Designing a minibinder against a bacterial Xaa-Pro dipeptidyl-peptidase-like domain-containing protein

Target sequence: MNFIPTRFTCGDITLEGEWLLPEGKGPFPGVIVCHPYPPRGGDMLNQVVTTICQKLEEQAVAAFRFNFRGVGGSEGSFGEGITEQEDVKAALDFVLSSPEINGGKVGLAGYSFGAVVALRVALQDERASLLVLVSAPLSELDWEQLKGYGRPKLLVVGETDQMIPLEGFRQHIKDVPHPEQYHVIPGADHFWAGHEEEVAQKVATFLASGFKHL

Starting binder, 94 residues: VKITPELVRQFQEVLENADERLRLALAWSLEQFQAGIASLRERLAELAGGEISEEEAEAEVERQRQIWLAYMMAFFIKDHKNRRAYARRQGLIR

The two are predicted to dock like this:
């Protein structure tokens, strides 16, 4: 499999990203995959991000990963999750303008920090039809806003994730409106070490199935 | 996956080539690993002397420690391999 490098504009800065396109003739459904926390070494090459892209491609879904501002070859500086929302909106502009992509079938997936940013964009921007949040350390406000989020969403957490207390997750998920899915993966922690394929498969299955019903 | 001499050797190679990003990621992973072990030990201590013995509780903690350590090593070995492949595609290394 071959990631194809590209660059795209976000306001006055340029961000780097990579496509993983399925074999065959498009247009394909497309998913933007948002990487984890940059100050702790997160970037688009993260193993969970990479594995999600690979599982999407295996299901004939185009994957687009990118580096948030200030990461790798992307210009700008880390914005604490605020200005990164513009990065996701710019990635949506770019993906939706790409001839390889069926613009009616675009989704957002994020891991950890990337999940939080993806959610906050999805709450303001209806262009993504499907949302996936892997190991998302959501604030009380984020959970409150999810009560009004009507589009299909998947939330996945590891059973032993020390950043996402399971009891709180189970209480909050009860208030998330349909259509929703969630999984608590036995033995998995925040990093998904030893569980990368498992979480990526659940993500890709949800997205591929969701696109079929659009 | 299990801790084997080969797994350890491969992980040592990763450490010898660690850059800033990898050091930050390793440090955070170790922090979360230690927190997870502490949390497991606390939960099992509540069961000790009743449902399980203290010896059984410590054996389970050690079993989980070995599993999680093996997973962590394998994770960073694969991460290193994938990042080297990326660097080759970008023309940064041979």
């Amino acid at each position: 499999m071959n990631f194809i490098p590209t660059r795209f504009t976000c306001g006055d800065i340029t961000l780097e990203g990579e496509w993983l396109l399925p074999e065959g003739k498009g247009p394909f459904p497309g998913v933007i995959v948002c990487h984890p926390y940059p100050p702790r070494g997160g970037d688009m090459l993260n193993q969970v991000v990479t594995t999600i892209c690979q599982k999407l491609e295996e299901q004939a879904v185009a994957a687009f990963r990118f580096n948030f501002r200030g990461v790798g070859g992307s210009e700008g500086s880390f914005g604490e999750g605020i200005t990164e929302q513009e990065d996701v909106k710019a990635a949506l502009d770019f993906v939706l303008s790409s001839p390889e992509i069926n613009g009616g079938k675009v989704g957002l997936a994020g891991y950890s920090f990337g999940a939080v940013v993806a959610l906050r964009v999805a709450l303001q921007d209806e262009r993504a039809s499907l949302l996936v949040l892997v190991s998302a350390p959501l604030s009380e406000l984020d959970w409150e806003q999810l009560k009004g989020y009507g589009r299909p969403k998947l939330l996945v957490v590891g059973e032993t994730d020390q950043m996402i207390p399971l009891e709180g997750f189970r209480q909050h998920i009860k208030d998330v409106p349909h259509p929703e899915q969630y999984h608590v993966i036995p033995g998995a922690d925040h990093f998904w070490a030893g569980h990368e394929e498992e979480v990526a498969q659940k993500v890709a299955t949800f997205l591929a199935s969701g696109f079929k019903h659009l | 996956v299990k801790i084997t001499p080969e797994l350890v050797r491969q992980f040592q190679e990763v450490l010898e080539n660690a850059d800033e990003r990898l050091r930050l990621a390793l440090a955070w992973s170790l922090e979360q690993f230690q927190a997870g072990i502490a949390s497991l030990r606390e939960r099992l201590a509540e069961l000790a002397g009743g449902e399980i013995s203290e010896e059984e509780a410590e054996a389970e903690v050690e079993r989980q420690r070995q599993i999680w350590l093996a997973y962590m090593m394998a994770f960073f070995i694969k991460d290193h391999k994938n990042r080297r492949a990326y660097a080759r595609r970008q023309g940064l290394i041979r």

The site consists mostly of target loops, around P38 to N46, Q162 and M163, and F191 to G194, along with helical Q47 and E196 and strand residues E16 and E18. The binder faces it with helices 2 and 3. All structures and binding outcomes here are computed, not measured. Each step mutates the current lead, initially the starting binder.

Step 1. Binder Y71, in helix 3, rests on target A193 and G194. What does Y71I do?

Prediction: The variant ranks worse and is dropped. I71 reaches only A193, and binder W28 loses target Y37. A branched hydrocarbon may fit poorly against this loop, with its exposed glycine backbone.

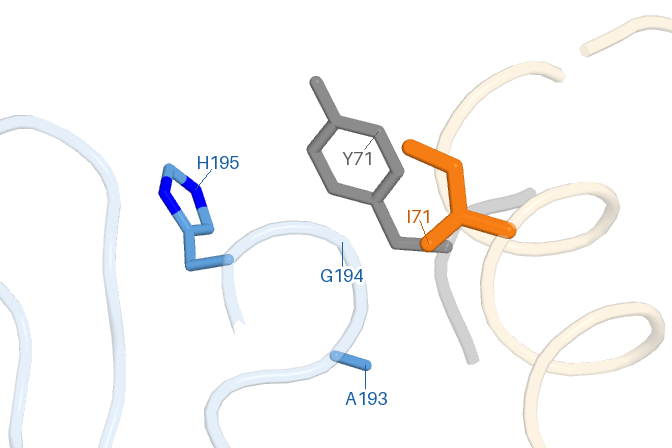
Y71I beside target A193, G194 and H195, with the old side chain gray, the new one orange and target residues blue. Each close-up shows one of several predicted models, with close polar atoms joined by dashes; the text goes by what most predictions agree on, which may be fewer bonds.

Step 2. How does Y71N fare at the same spot?

Prediction: It ranks better and becomes the current lead. N71 keeps both target contacts, and binder N82 gains a hydrogen bond to the backbone of target L45. A compact polar amide may suit this loop better than a ring or a branched hydrocarbon.

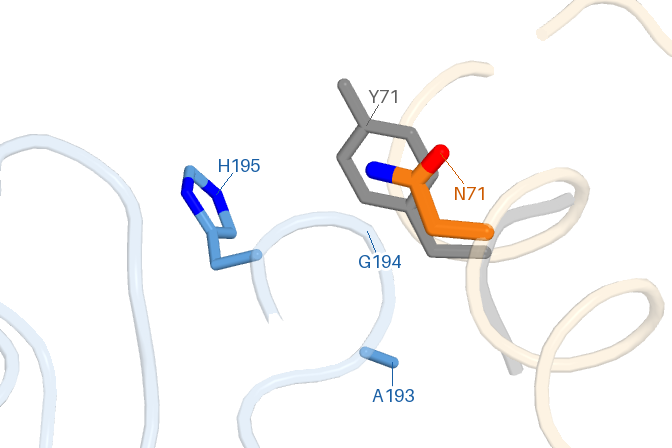
Y71N beside target A193, G194 and H195.

Step 3. Binder Q90, in helix 3, grazes target P5 and E18. What follows from Q90K?

Prediction: Predicted binding is unchanged, so the lead stays. K90 only brushes target P5 and E16, probably too loosely for its positive charge to matter.

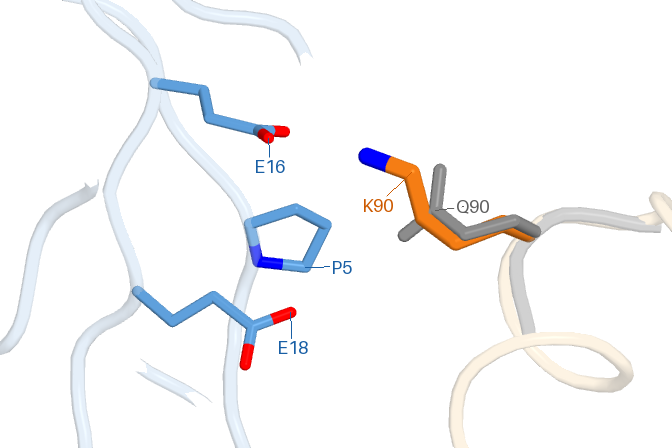
Q90K near target P5, E16 and E18.

Step 4. Binder W28, in helix 2, lies against target Y37, R40, M163 and F191, while D79, in helix 3, skims target L45 and Q47. What about W28F with D79E?

Prediction: The pair ranks higher and becomes the current lead. F28 keeps all its partners but Y37, and the longer E79 meets target N46 and hydrogen-bonds to the Q47 backbone. Binder R21 gains a hydrogen bond to the target P38 backbone, though N82 loses its bond to L45. The smaller ring and longer acid may seat the helices better, but neither is tested alone.

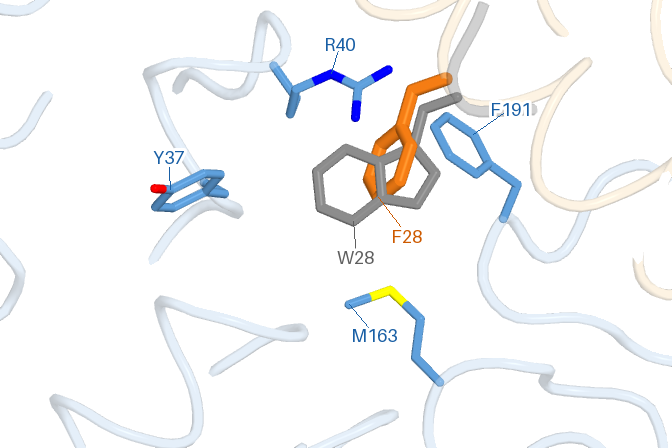
W28F among target Y37, R40, M163 and F191.

Step 5. Binder L24, in helix 2, sits against target R40 and G41. What is the effect of L24Y?

Prediction: The predicted effect is strongly negative, and the lead stays. Y24 loses both contacts and merely grazes target P39, while binder Q32 loses target M163. The ring is probably too bulky this close to the loop.

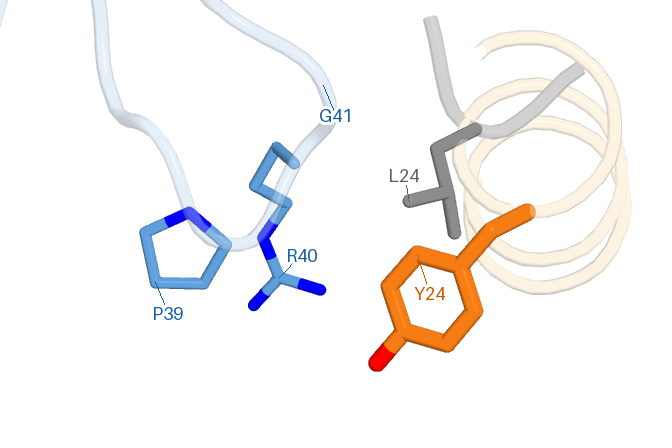
Y24 and the leucine it replaces in L24Y, near target P39, R40 and G41.

Step 6. Binder E79 contacts target N46 and the Q47 backbone, and R83, also in helix 3, forms a salt bridge with target D43 and leans on L45. How do E79R and R83L fare together?

Prediction: The variant ranks far lower and is dropped. The model finds no reliable placement for it. Leucine cannot pair with D43 and arginine cannot accept a hydrogen bond as glutamate does, so either mutation could be responsible.

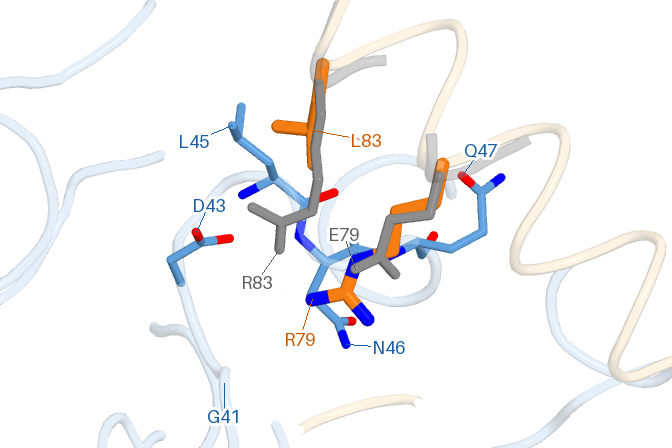
E79R and R83L overlaid on the lead's pose, near target G41, D43, L45, N46 and Q47.

Step 7. In helix 2, binder A27 brushes target R40, and F28 nestles among target R40, M163 and F191. What happens with A27I and F28E?

Prediction: It ranks far worse, and the lead stands. The binder shifts, leaving I27 without a stable contact and E28 just grazing target P39 and R40. Binder L24 also leaves the target loop. Putting a charge into a largely hydrophobic patch is a likely cause, though I27 may contribute.

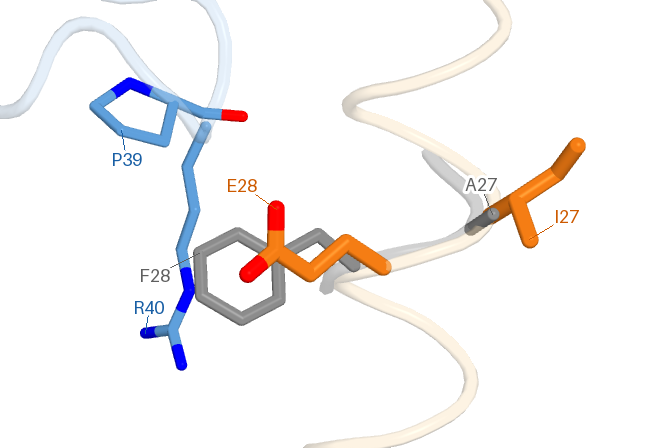
F28E and A27I near target P39 and R40, with the old binder overlaid on the new pose.

Step 8. Binder R21, in helix 2, hydrogen-bonds to the backbone of target P38 and G42, rests on G41 and pairs with D43. G36, in the same helix, skims target Q162. What do R21L and G36S do?

Prediction: Predicted binding is reduced, so neither is kept. L21 still touches target G41 and D43 but offers no hydrogen bonds or charge, and S36 makes only glancing contacts. The lost arginine bonds are the likelier cause, though this is not isolated.

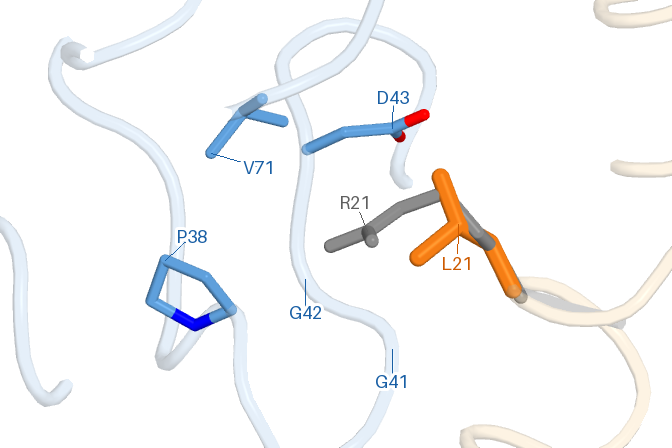
R21L near target P38, G41, G42, D43 and V71.

Step 9. Binder S29, in helix 2, touches target F191, and F75, in helix 3, covers target Q47, V48, A193 and E196. What about S29Y with F75Y?

Prediction: The pair ranks about level with the lead and is not kept. Y29 adds target A193, and Y75 hydrogen-bonds to target N46 but loses V48. There seems to be room for both tyrosines, with no net benefit.

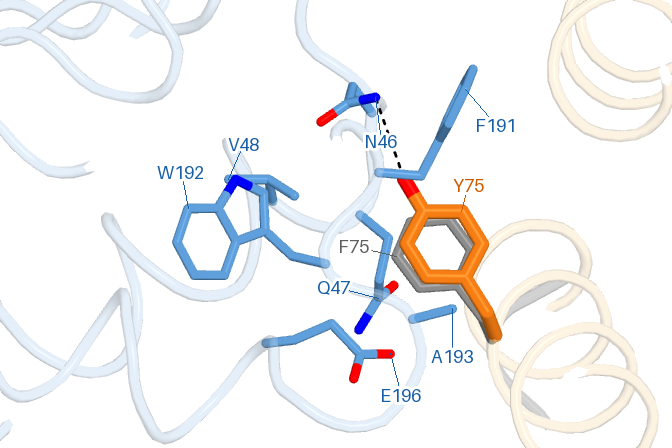
F75Y near target N46, Q47, V48, F191, W192, A193 and E196.

Step 10. Binder A35, in helix 2, rests on target Q162, and R83 engages target D43 and L45. How does A35D with R83S rank?

Prediction: It ranks far lower, with no dependable docked structure, and is dropped. Serine is too short and uncharged to replace the salt bridge, a plausible cause, though the new charge at 35 could also hurt.

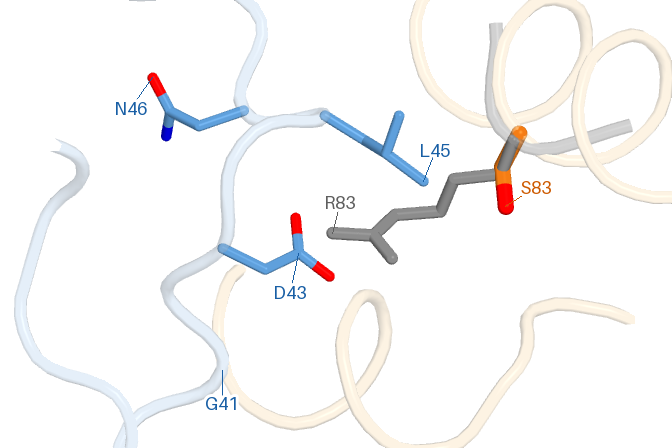
R83S overlaid on the lead's pose, near target G41, D43, L45 and N46.

Step 11. Binder S29 touches target F191, while F76, in helix 3, has no consistent target contact. What follows from S29V and F76D?

Prediction: The variant is predicted to bind much more weakly and is discarded. Its position on the target is uncertain, and the contacts do not explain why. F76 may support the binder's own fold, or branched valine may suit helix 2 poorly.

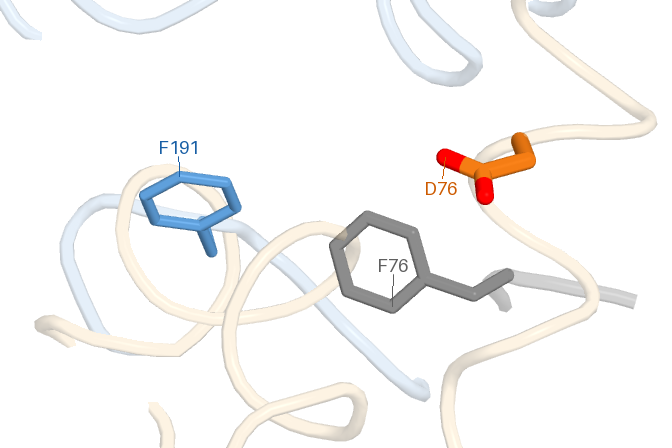
F76D overlaid on the lead's pose, with target F191.

Step 12. Binder K78, in helix 3, lies on target Q47 and pairs with E196, while R83 pairs with target D43. What do K78R and R83L do?

Prediction: The predicted effect is strongly negative, with no trustworthy placement, and the lead stays. K78R preserves the charge, so suspicion falls on R83L. Every variant lacking R83 fares this badly, although each carries a second mutation.

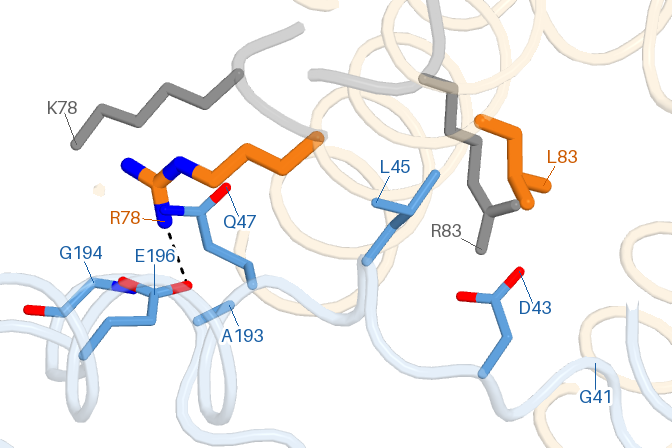
K78R and R83L near target G41, D43, L45, Q47, A193, G194 and E196.

Step 13. Binder F75 covers target Q47, V48, A193 and E196, and E79 contacts target N46 and Q47. What happens with F75G and E79D?

Prediction: Predicted binding is essentially unchanged, and the lead stays. Both new residues make only faint contact, and binder K78 loses its salt bridge to target E196. The contacts do not explain this tolerance, which cautions against crediting E79 for step 4.

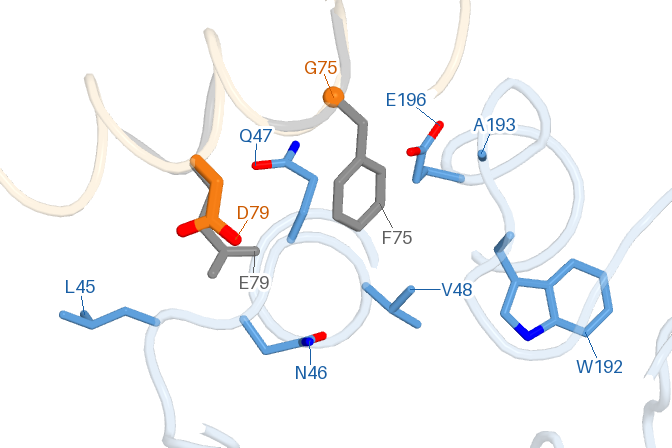
F75G and E79D near target L45, N46, Q47, V48, W192, A193 and E196.

Step 14. Binder A35 rests on target Q162. How does A35L fare?

Prediction: It ranks about the same and is not kept. L35 touches only Q162 too, so the extra hydrocarbon apparently finds little to bury.

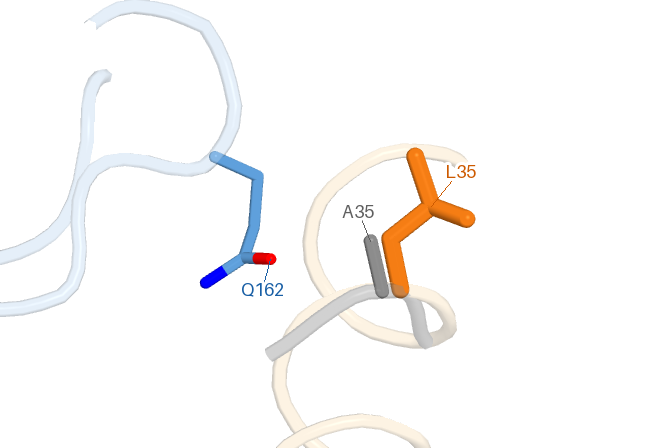
A35L beside target Q162.

Step 15. Binder Q90 brushes target P5 and E16 in the current lead. What does Q90G do?

Prediction: The predicted effect is neutral, and the lead stays. G90 has no lasting contact. The binder's tail gains contacts with target G72 and L45, while others, including the salt bridge from binder K78, disappear. As with lysine, the side chain here seems to matter little.

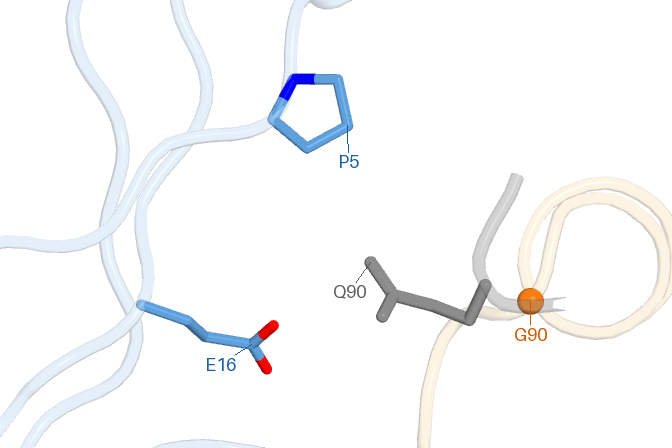
Q90G near target P5 and E16.

Step 16. Binder K78 lies on target Q47 and pairs with E196. What about K78Y?

Prediction: It ranks worse and is dropped. Y78 keeps target Q47 and hydrogen-bonds to Q54, but cannot form the salt bridge, and binder F75 loses target V48. Since steps 13 and 15 lose that bridge without penalty, the ring's bulk may also matter.

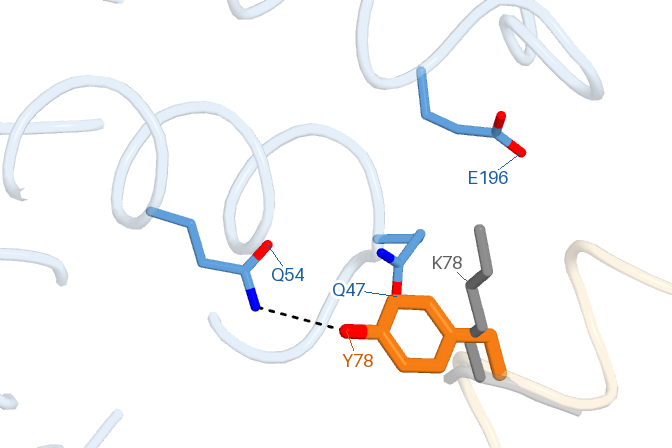
K78Y near target Q47, Q54 and E196.

The best design carries Y71N, W28F and D79E. It ranks far better than the start, and its interface is modelled with confidence.

Final sequence: VKITPELVRQFQEVLENADERLRLALAFSLEQFQAGIASLRERLAELAGGEISEEEAEAEVERQRQIWLANMMAFFIKEHKNRRAYARRQGLIR

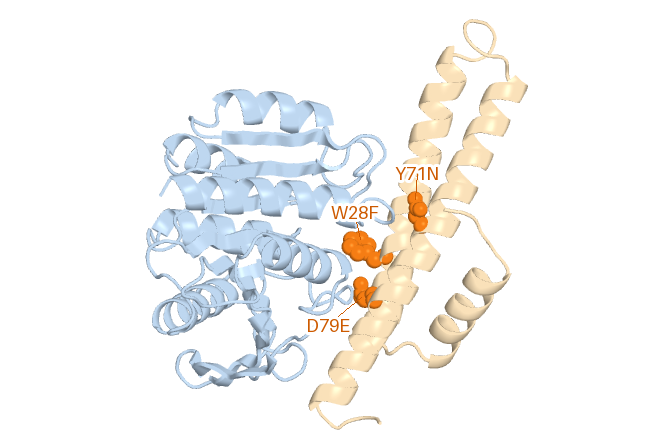
The final complex, with the target pale blue, the binder pale orange and side chains that differ from the start as orange spheres.

The predictions favor a binder that grips the target loop around R40 and D43. That appears to call for arginines at binder positions 21 and 83 to pair with D43, a leucine-sized side chain at 24, and phenylalanine at 28 against target R40, M163 and F191, though only position 24 is tested alone. They also favor compact, polar asparagine at 71 and lysine over tyrosine at 78. Binder positions 75 and 90 look tolerant, 79 takes either acid, and 35 takes alanine or leucine. The predictions argue against a bulky ring at 24 or isoleucine at 71 and, on evidence from paired mutations, against removing either arginine or placing an acid at 28 or 76.